# Mutating a nanobody against a Streptomyces RelE/ParE family toxin

Our target is a type II toxin-antitoxin system RelE/ParE family toxin from Streptomyces.

Here is its sequence: MTATAPGYTHVFSVEARAEYQGLSPQDRALVDMAVGLLEKDPYPDKGTAPEGPDARRAFINGDLSLRYGVHRHHLVIAEINGRADRDFLFGSDR

And here is the starting nanobody, numbered sequentially along the chain: QVQLVETGGGLVQPGGSLRLSCTASGFTGDPGYMTWYRQAPGKQRELVAVINPSGSATNYTDSVRGRFTISRDNTKNMVYLQMNSLKPEDTAVYYCNVNSPGSWGQGTQVTVSS

Modelled complex:
């Protein structure tokens, strides 16, 4: 990061937008909150790891993760991966 | 298997405060993001608050922002929810989740009534 970094705004790739819209309402809310935390700090001490030279993965919970990158002032959400459909169906039984 | 135990609920008057605790066990590795949800009778479970893995940053649903504070103690695998200025619409069973989507504890009942 440079001394002139103004903060980050997120954008979803076409693929990530589609994946987002397929999530349960609860998982979409969680993604929104987690992306907000990544906008504040894209390189936290814990919970993310490099995934190739230009991307990182944020591990939100055991079944939900984001692949993202930082490009100038944007946090680009490239993928949203999870078992959310199965967990949504089974998790609501508890 | 991850096991979650929520405590600290109770009956309180509007304007009162409660502090919920969640003990998590049975997982390995970093606990990840920790969350609180709530479910009122006849409604779907809704996300209330989230805290990042280090505990350095938090986010909240709009209806509780400024009134509730999520925190965590990673040495004990615990997450907390301080609830201030409670309103009748906060009445619900509160659930934590710690890196275990689809696994829920019994929850803890919070009832705000005059």
């Amino acid at each position: 990061m440079t001394a002139t970094a103004p903060g980050y705004t997120h954008v979803f790739s076409v693929e990530a937008r589609a994946e987002y819209q397929g999530l349960s309402p609860q998982d979409r809310a969680l993604v929104d909150m987690a992306v907000g935390l990544l906008e504040k700090d894209p390189y936290p001490d814990k919970g993310t790891a490099p995934e190739g030279p230009d991307a990182r993965r944020a591990f939100i919970n055991g079944d939900l993760s984001l692949r993202y990158g930082v490009h100038r002032h944007h946090l680009v959400i490239a993928e949203i991966n999870g078992r959310a459909d199965r967990d949504f169906l089974f998790g609501s039984d508890r | 298997q991850v096991q979650l135990v929520e405590t600290g609920g109770g009956l309180v008057q509007p304007g009162g405060s409660l502090r919920l605790s969640c003990t998590a066990s049975g997982f390995t590795g970093d606990p990840g993001y920790m969350t609180w949800y709530r479910q009122a009778p006849g409604k779907q479970r809704e996300l209330v608050a989230v805290i990042n893995p280090s505990g350095s940053a938090t986010n909240y649903t709009d209806s509780v922002r400024g009134r509730f504070t999520i925190s965590r103690d990673n040495t004990k695998n615990m997450v907390y929810l301080q609830m201030n200025s409670l309103k009748p619409e906060d009445t619900a069973v509160y659930y934590c989740n710690v890196n275990s989507p689809g696994s829920w504890g019994q929850g803890t009942q919070v009832t705000v009534s005059s």

Every structure we discuss is a computer model, and every effect on binding is predicted from those models rather than measured.

## V50L/P53N

With V50L/P53N in place, the binder is predicted to outbind its parent, the starting design. Both mutations lie in CDR2. The binder's Val50 touches only target Met33, whereas leucine, one carbon longer, also reaches Leu30, Ala34 and Leu37 along the same hydrophobic helix face. At position 53, asparagine keeps proline's contact with target Lys46 but gives up Gly47, and the binder's Tyr33 loses target Phe59.

Fuller packing on the helix is a plausible explanation, although we cannot separate the two mutations. This mutant becomes the parent.

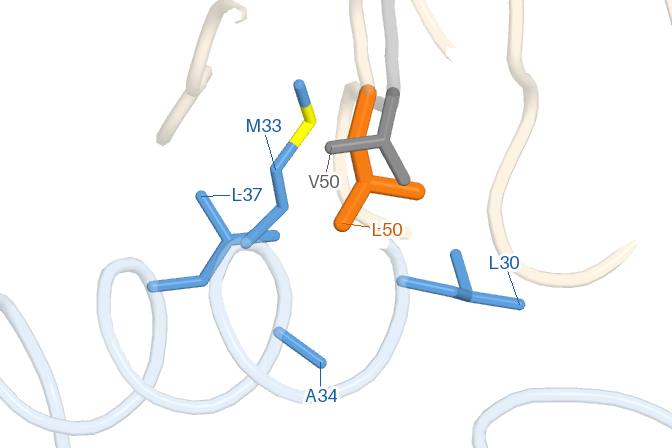
V50L is shown with target Leu30, Met33, Ala34 and Leu37, the old side chain in gray, the new in orange and the target residues in blue. Each close-up shows one of several predicted models, with close polar atoms joined by dashes; the description keeps to bonds found in a majority of the models.

## D30P

The predicted affinity of the D30P mutant, set against the parent, comes out far behind. Asp30, in the binder's CDR1, only grazes target Lys46, yet with proline there the binder cannot be placed reliably. So faint a contact hardly explains the loss. Proline restricts the backbone and may distort the loop.

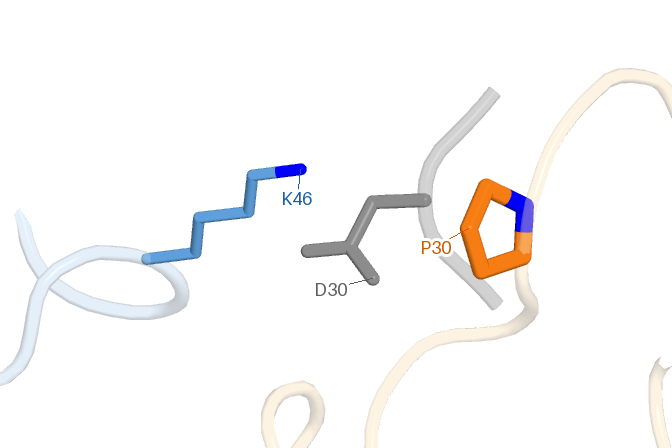
D30P is overlaid on the parent's pose beside target Lys46.

## N53D/N99L

In comparison to the parent, the binder carrying N53D/N99L shows a large loss of predicted affinity. In the parent, Asn53 rests against target Lys46, and Asn99 in CDR3 hydrogen-bonds to the backbone of target Gly62. You might expect aspartate to suit a neighboring lysine, but the mutant yields no trustworthy complex. Leucine's side chain cannot hydrogen-bond, which makes it a suspect, though either mutation could contribute.

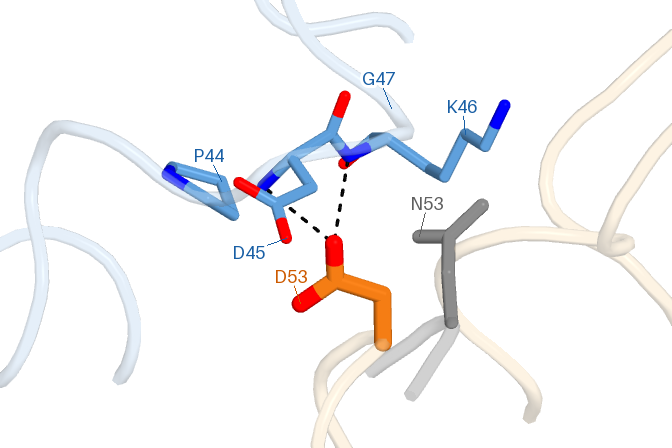
N53D is shown with target Pro44, Asp45, Lys46 and Gly47.

## L50F/N59T/N99Y

With L50F/N59T/N99Y applied, binding is expected to be sharply reduced. The binder's Leu50 covers the target helix, while Asn59 in CDR2 and Asn99 hydrogen-bond to the backbones of target Met33 and Gly62, respectively. Aromatic rings might crowd these sites, and threonine might not reach its partner. With no dependable arrangement to inspect, we cannot divide the blame.

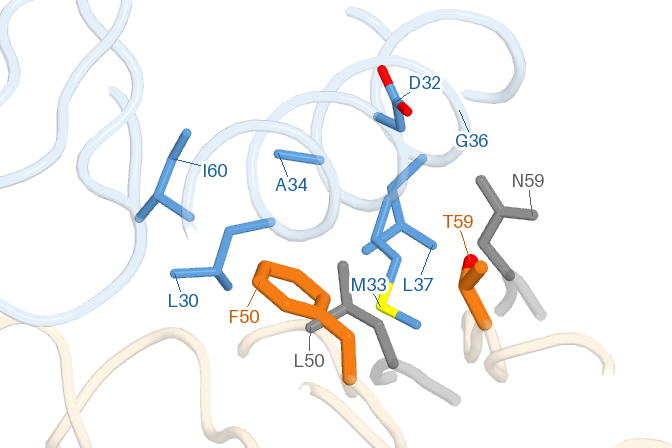
L50F and N59T appear with target residues including Leu30, Met33, Leu37 and Ile60.

## S56D

As a result of S56D, predicted affinity toward the target is gained. Neither serine nor aspartate at this CDR2 position keeps a consistent contact with the target, so the contacts do not explain the gain. A longer-range effect of the negative charge is possible, but that is conjecture. We carry S56D forward, alongside V50L/P53N.

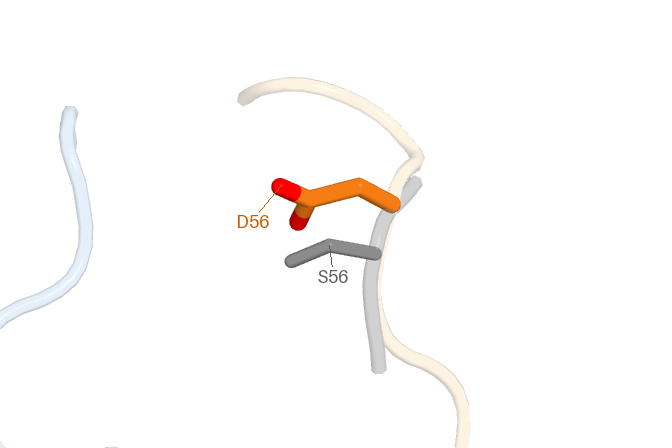
S56D is shown with no target residue near enough to draw.

## N52Y/N99W/G102F

Against the target, the N52Y/N99W/G102F form is predicted to perform far worse than the parent. Beforehand, the binder's Asn52 in CDR2 just brushes target Leu37, and its Gly102 in CDR3 has no regular partner. Its Asn99 lies against target Asn61 and bonds to Gly62. Afterward, no convincing binding mode emerges. Three large aromatic side chains may be more than this interface can accommodate.

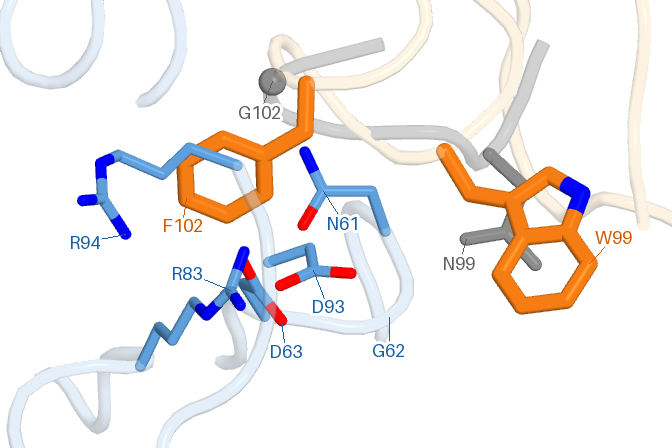
N99W and G102F are overlaid on the parent's pose near target Asn61, Gly62, Asp63 and Arg83.

## Y33W

With Y33W in place, the modelled binder underperforms the parent by a wide margin. Tyr33 in CDR1 contacts target Ala34 and Ile60, bridging the helix and a strand. Tryptophan keeps Ala34 but trades Ile60 for Leu38.

Notice how the effects spread. The binder's Ala57 picks up target Lys40, but its framework Leu47 loses target Ala29, and its Pro101 loses target Asn61 and Asp63. The larger ring seems to unseat distant parts of the interface.

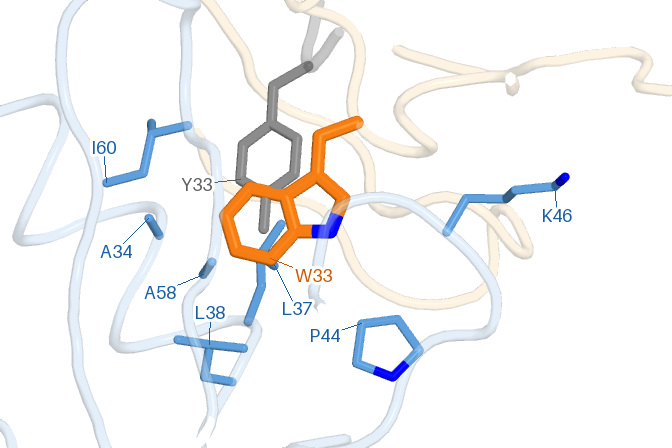
Y33W is shown among target residues including Ala34, Leu37, Leu38 and Ile60.

## N99S

Set against the parent, the computed affinity of N99S falls far short. The binder's Ser99 still hydrogen-bonds to target Gly62, but now backbone to backbone, and the packing against target Asn61 disappears. Serine is polar but shorter than asparagine, which suggests that polarity needs the appropriate reach to be useful here.

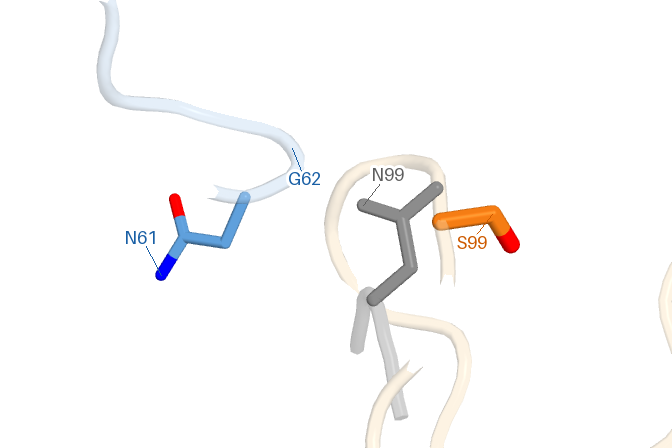
N99S is shown beside target Asn61 and Gly62.

## L50A/N59L/N99L

Compared with the parent, the binder carrying L50A/N59L/N99L shows a steep drop in predicted affinity. No reliable complex is found, so we reason from what is removed. Alanine has little of leucine's reach toward target Met33, Ala34 and Leu37. The new leucines, meanwhile, lack the amides that bond to the target backbone at Met33 and Gly62. Any of these changes could matter.

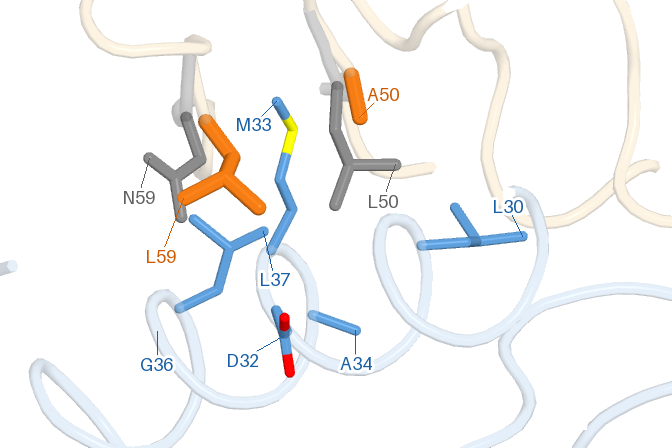
N59L and L50A are overlaid on the parent's pose near target Leu30, Met33, Ala34 and Leu37.

## N59L

With N59L applied alone, binding is predicted to be greatly weakened. The binder's Asn59 both leans on target Met33 and hydrogen-bonds to its backbone, while the leucine mutant has no well-defined placement. Leucine is similar in size and could in principle pack against methionine, so the missing amide is the likelier problem.

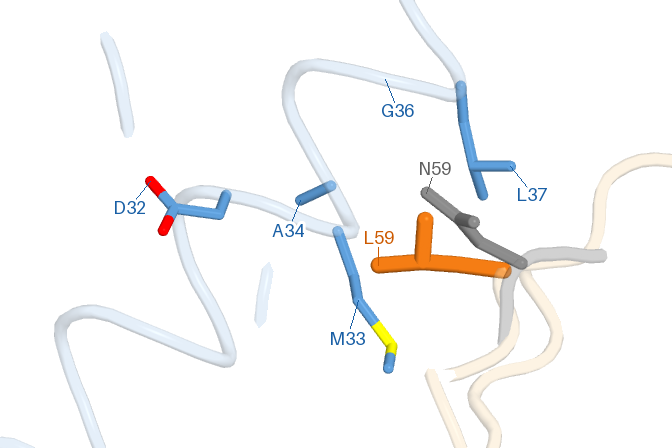
N59L is overlaid on the parent's pose near target Asp32, Met33 and Gly36.

## N99L

As a result of N99L alone, much predicted affinity is lost. The parent's Asn99 engages target Asn61 and Gly62, whereas the mutant cannot be positioned with any certainty. A purely nonpolar side chain probably suits this polar loop poorly. This mutation could therefore account for the earlier losses that include it, though that does not clear its companions.

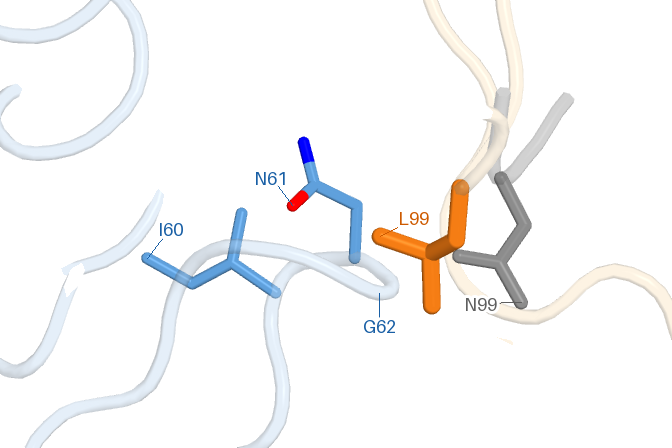
N99L is overlaid on the parent's pose beside target Ile60, Asn61 and Gly62.

## N99Y

Against the target, the N99Y form is expected to perform worse than the parent. Like serine, the binder's Tyr99 makes a main-chain hydrogen bond with target Gly62 and loses the packing on Asn61. The penalty is smaller than for serine or leucine, although the contacts do not tell us why. Asparagine's particular shape and polarity appear to fit best.

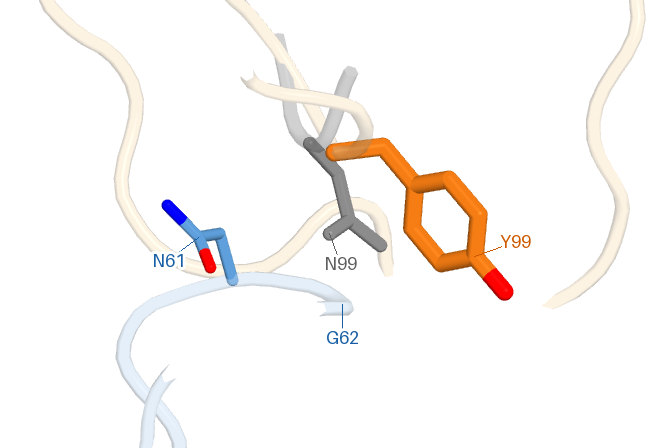
N99Y is shown beside target Asn61 and Gly62.

## Y33R/A57Q/T58L

With Y33R/A57Q/T58L in place, the binder is predicted to underperform the parent badly. In CDR2, Ala57 and Thr58 only skim target Leu37, with Thr58 also near target Lys40. The binder's Tyr33 has more to lose, since it sits against target Ala34 and Ile60. A charged arginine there could be costly, but the mutant's placement is uncertain and no mutation is isolated.

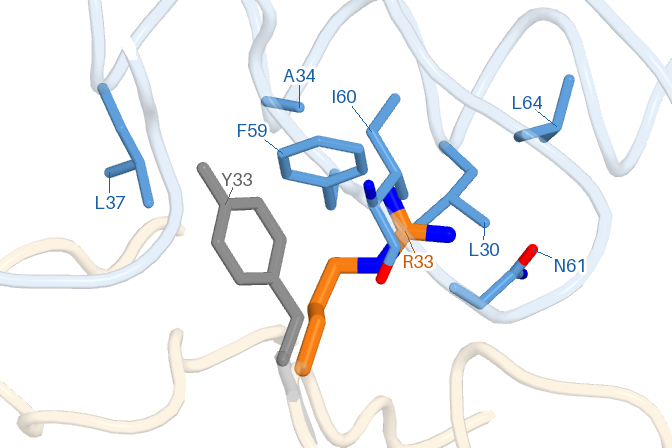
Y33R is overlaid on the parent's pose near target Ala34, Leu37, Phe59 and Ile60.

## P101Y

The modelled affinity of P101Y comes out far behind that of the parent. Pro101 in CDR3 nestles against target Asn61 and Asp63. Tyrosine replaces that packing with a backbone hydrogen bond to Asp63, and the binder's Asn99 loses its bond to target Gly62. Proline may be holding CDR3 in a shape that serves its neighbor.

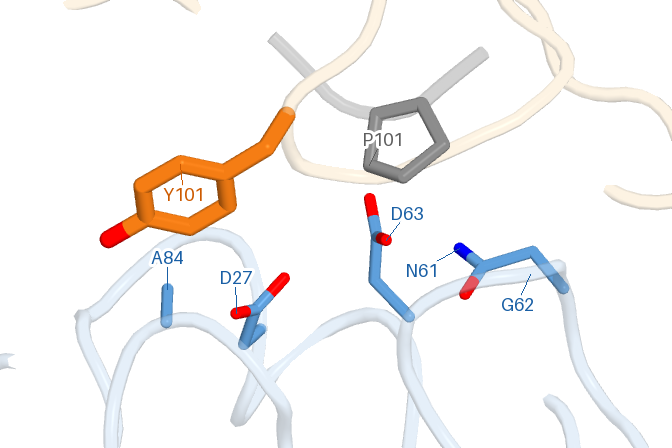
P101Y is shown with target residues including Asn61, Gly62 and Asp63.

## N52D/P101S/G102D

In comparison to the parent, the N52D/P101S/G102D mutant shows a large loss of computed affinity. The binder's Asp52, like the asparagine before it, scarcely meets target Leu37. Its Ser101 exchanges proline's packing for a hydrogen bond to target Asp63, and its Asp102 brings a negative charge close to that same aspartate. Repulsion and a looser loop are both reasonable suspects.

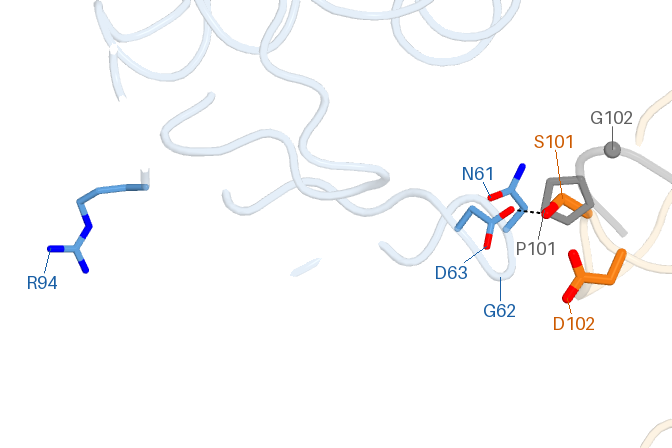
P101S and G102D are shown with target Asn61, Gly62, Asp63 and Arg94.

## D30N/N53P/A57I

With D30N/N53P/A57I applied, binding is predicted to be enhanced. The binder's Asn30 contacts target Lys46, where this parent's aspartate has no lasting contact. The restored Pro53 keeps target Lys46 and adds Pro44. And where Ala57 only grazes target Leu37, the larger isoleucine packs against Leu37, Lys40 and Asp41.

The whole binder also shifts. Its Thr35 and Tyr37 gain hydrogen bonds to target Asn61, and its Tyr33 trades target Ala34 for Gly47. Its Asn99 loses the bond to target Gly62, and its Pro101 leaves target Asn61. Broader packing and new hydrogen bonds plausibly outweigh these losses, but the credit belongs to the mutations jointly, and we keep all three.

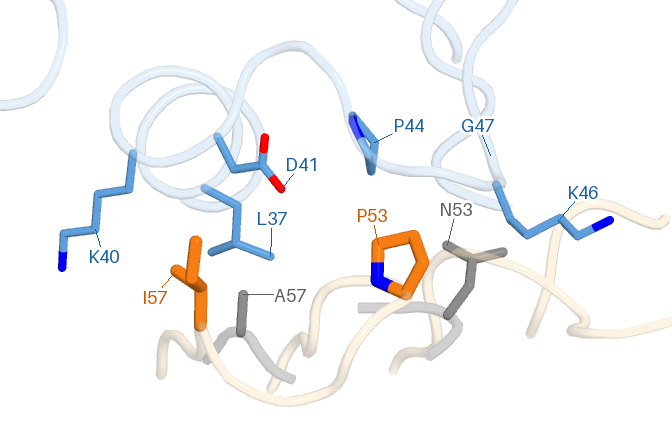
N53P and A57I are shown with target Leu37, Lys40, Asp41, Pro44, Lys46 and Gly47.

## What this target wants from a binder

Our best design carries D30N/V50L/S56D/A57I, with position 53 back at proline. Its interface is modelled with confidence, and it is predicted to bind far better than the starting nanobody.

Here is its sequence: QVQLVETGGGLVQPGGSLRLSCTASGFTGNPGYMTWYRQAPGKQRELVALINPSGDITNYTDSVRGRFTISRDNTKNMVYLQMNSLKPEDTAVYYCNVNSPGSWGQGTQVTVSS

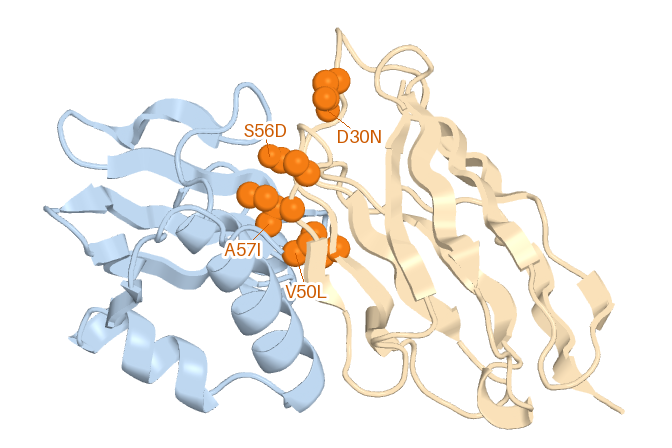
The whole final complex has the target in pale blue, the binder in pale orange and the side chains that differ from the start as orange spheres.

So what do the predictions favor? Over the target helix, from Leu30 to Leu37, they favor medium-sized aliphatic side chains, supplied by the binder's Leu47, Leu50 and Ile57. At binder position 33 they prefer tyrosine, which ends up against target Leu37, Gly47 and Ile60. The binder's Asn30 and Pro53 meet target Lys46, although their support comes from a combined mutant, and its Asp56 helps without an evident contact.

At the target's Asn61 and Gly62, they favor polar partners: the binder's Thr35 and Tyr37 bond to the former, and its Asn97 and the backbone of Val98 bond to the latter. They also prefer asparagine at binder positions 59 and 99 over every replacement tried. Both make only packing contacts in the final model, so their earlier hydrogen bonds may not be the whole story.

Finally, the predictions argue against proline at binder position 30, tryptophan at 33, tyrosine at 101 and leucine at 59 or 99. More tentatively, they discourage adding several aromatic rings at once or placing a negative charge beside target Asp63.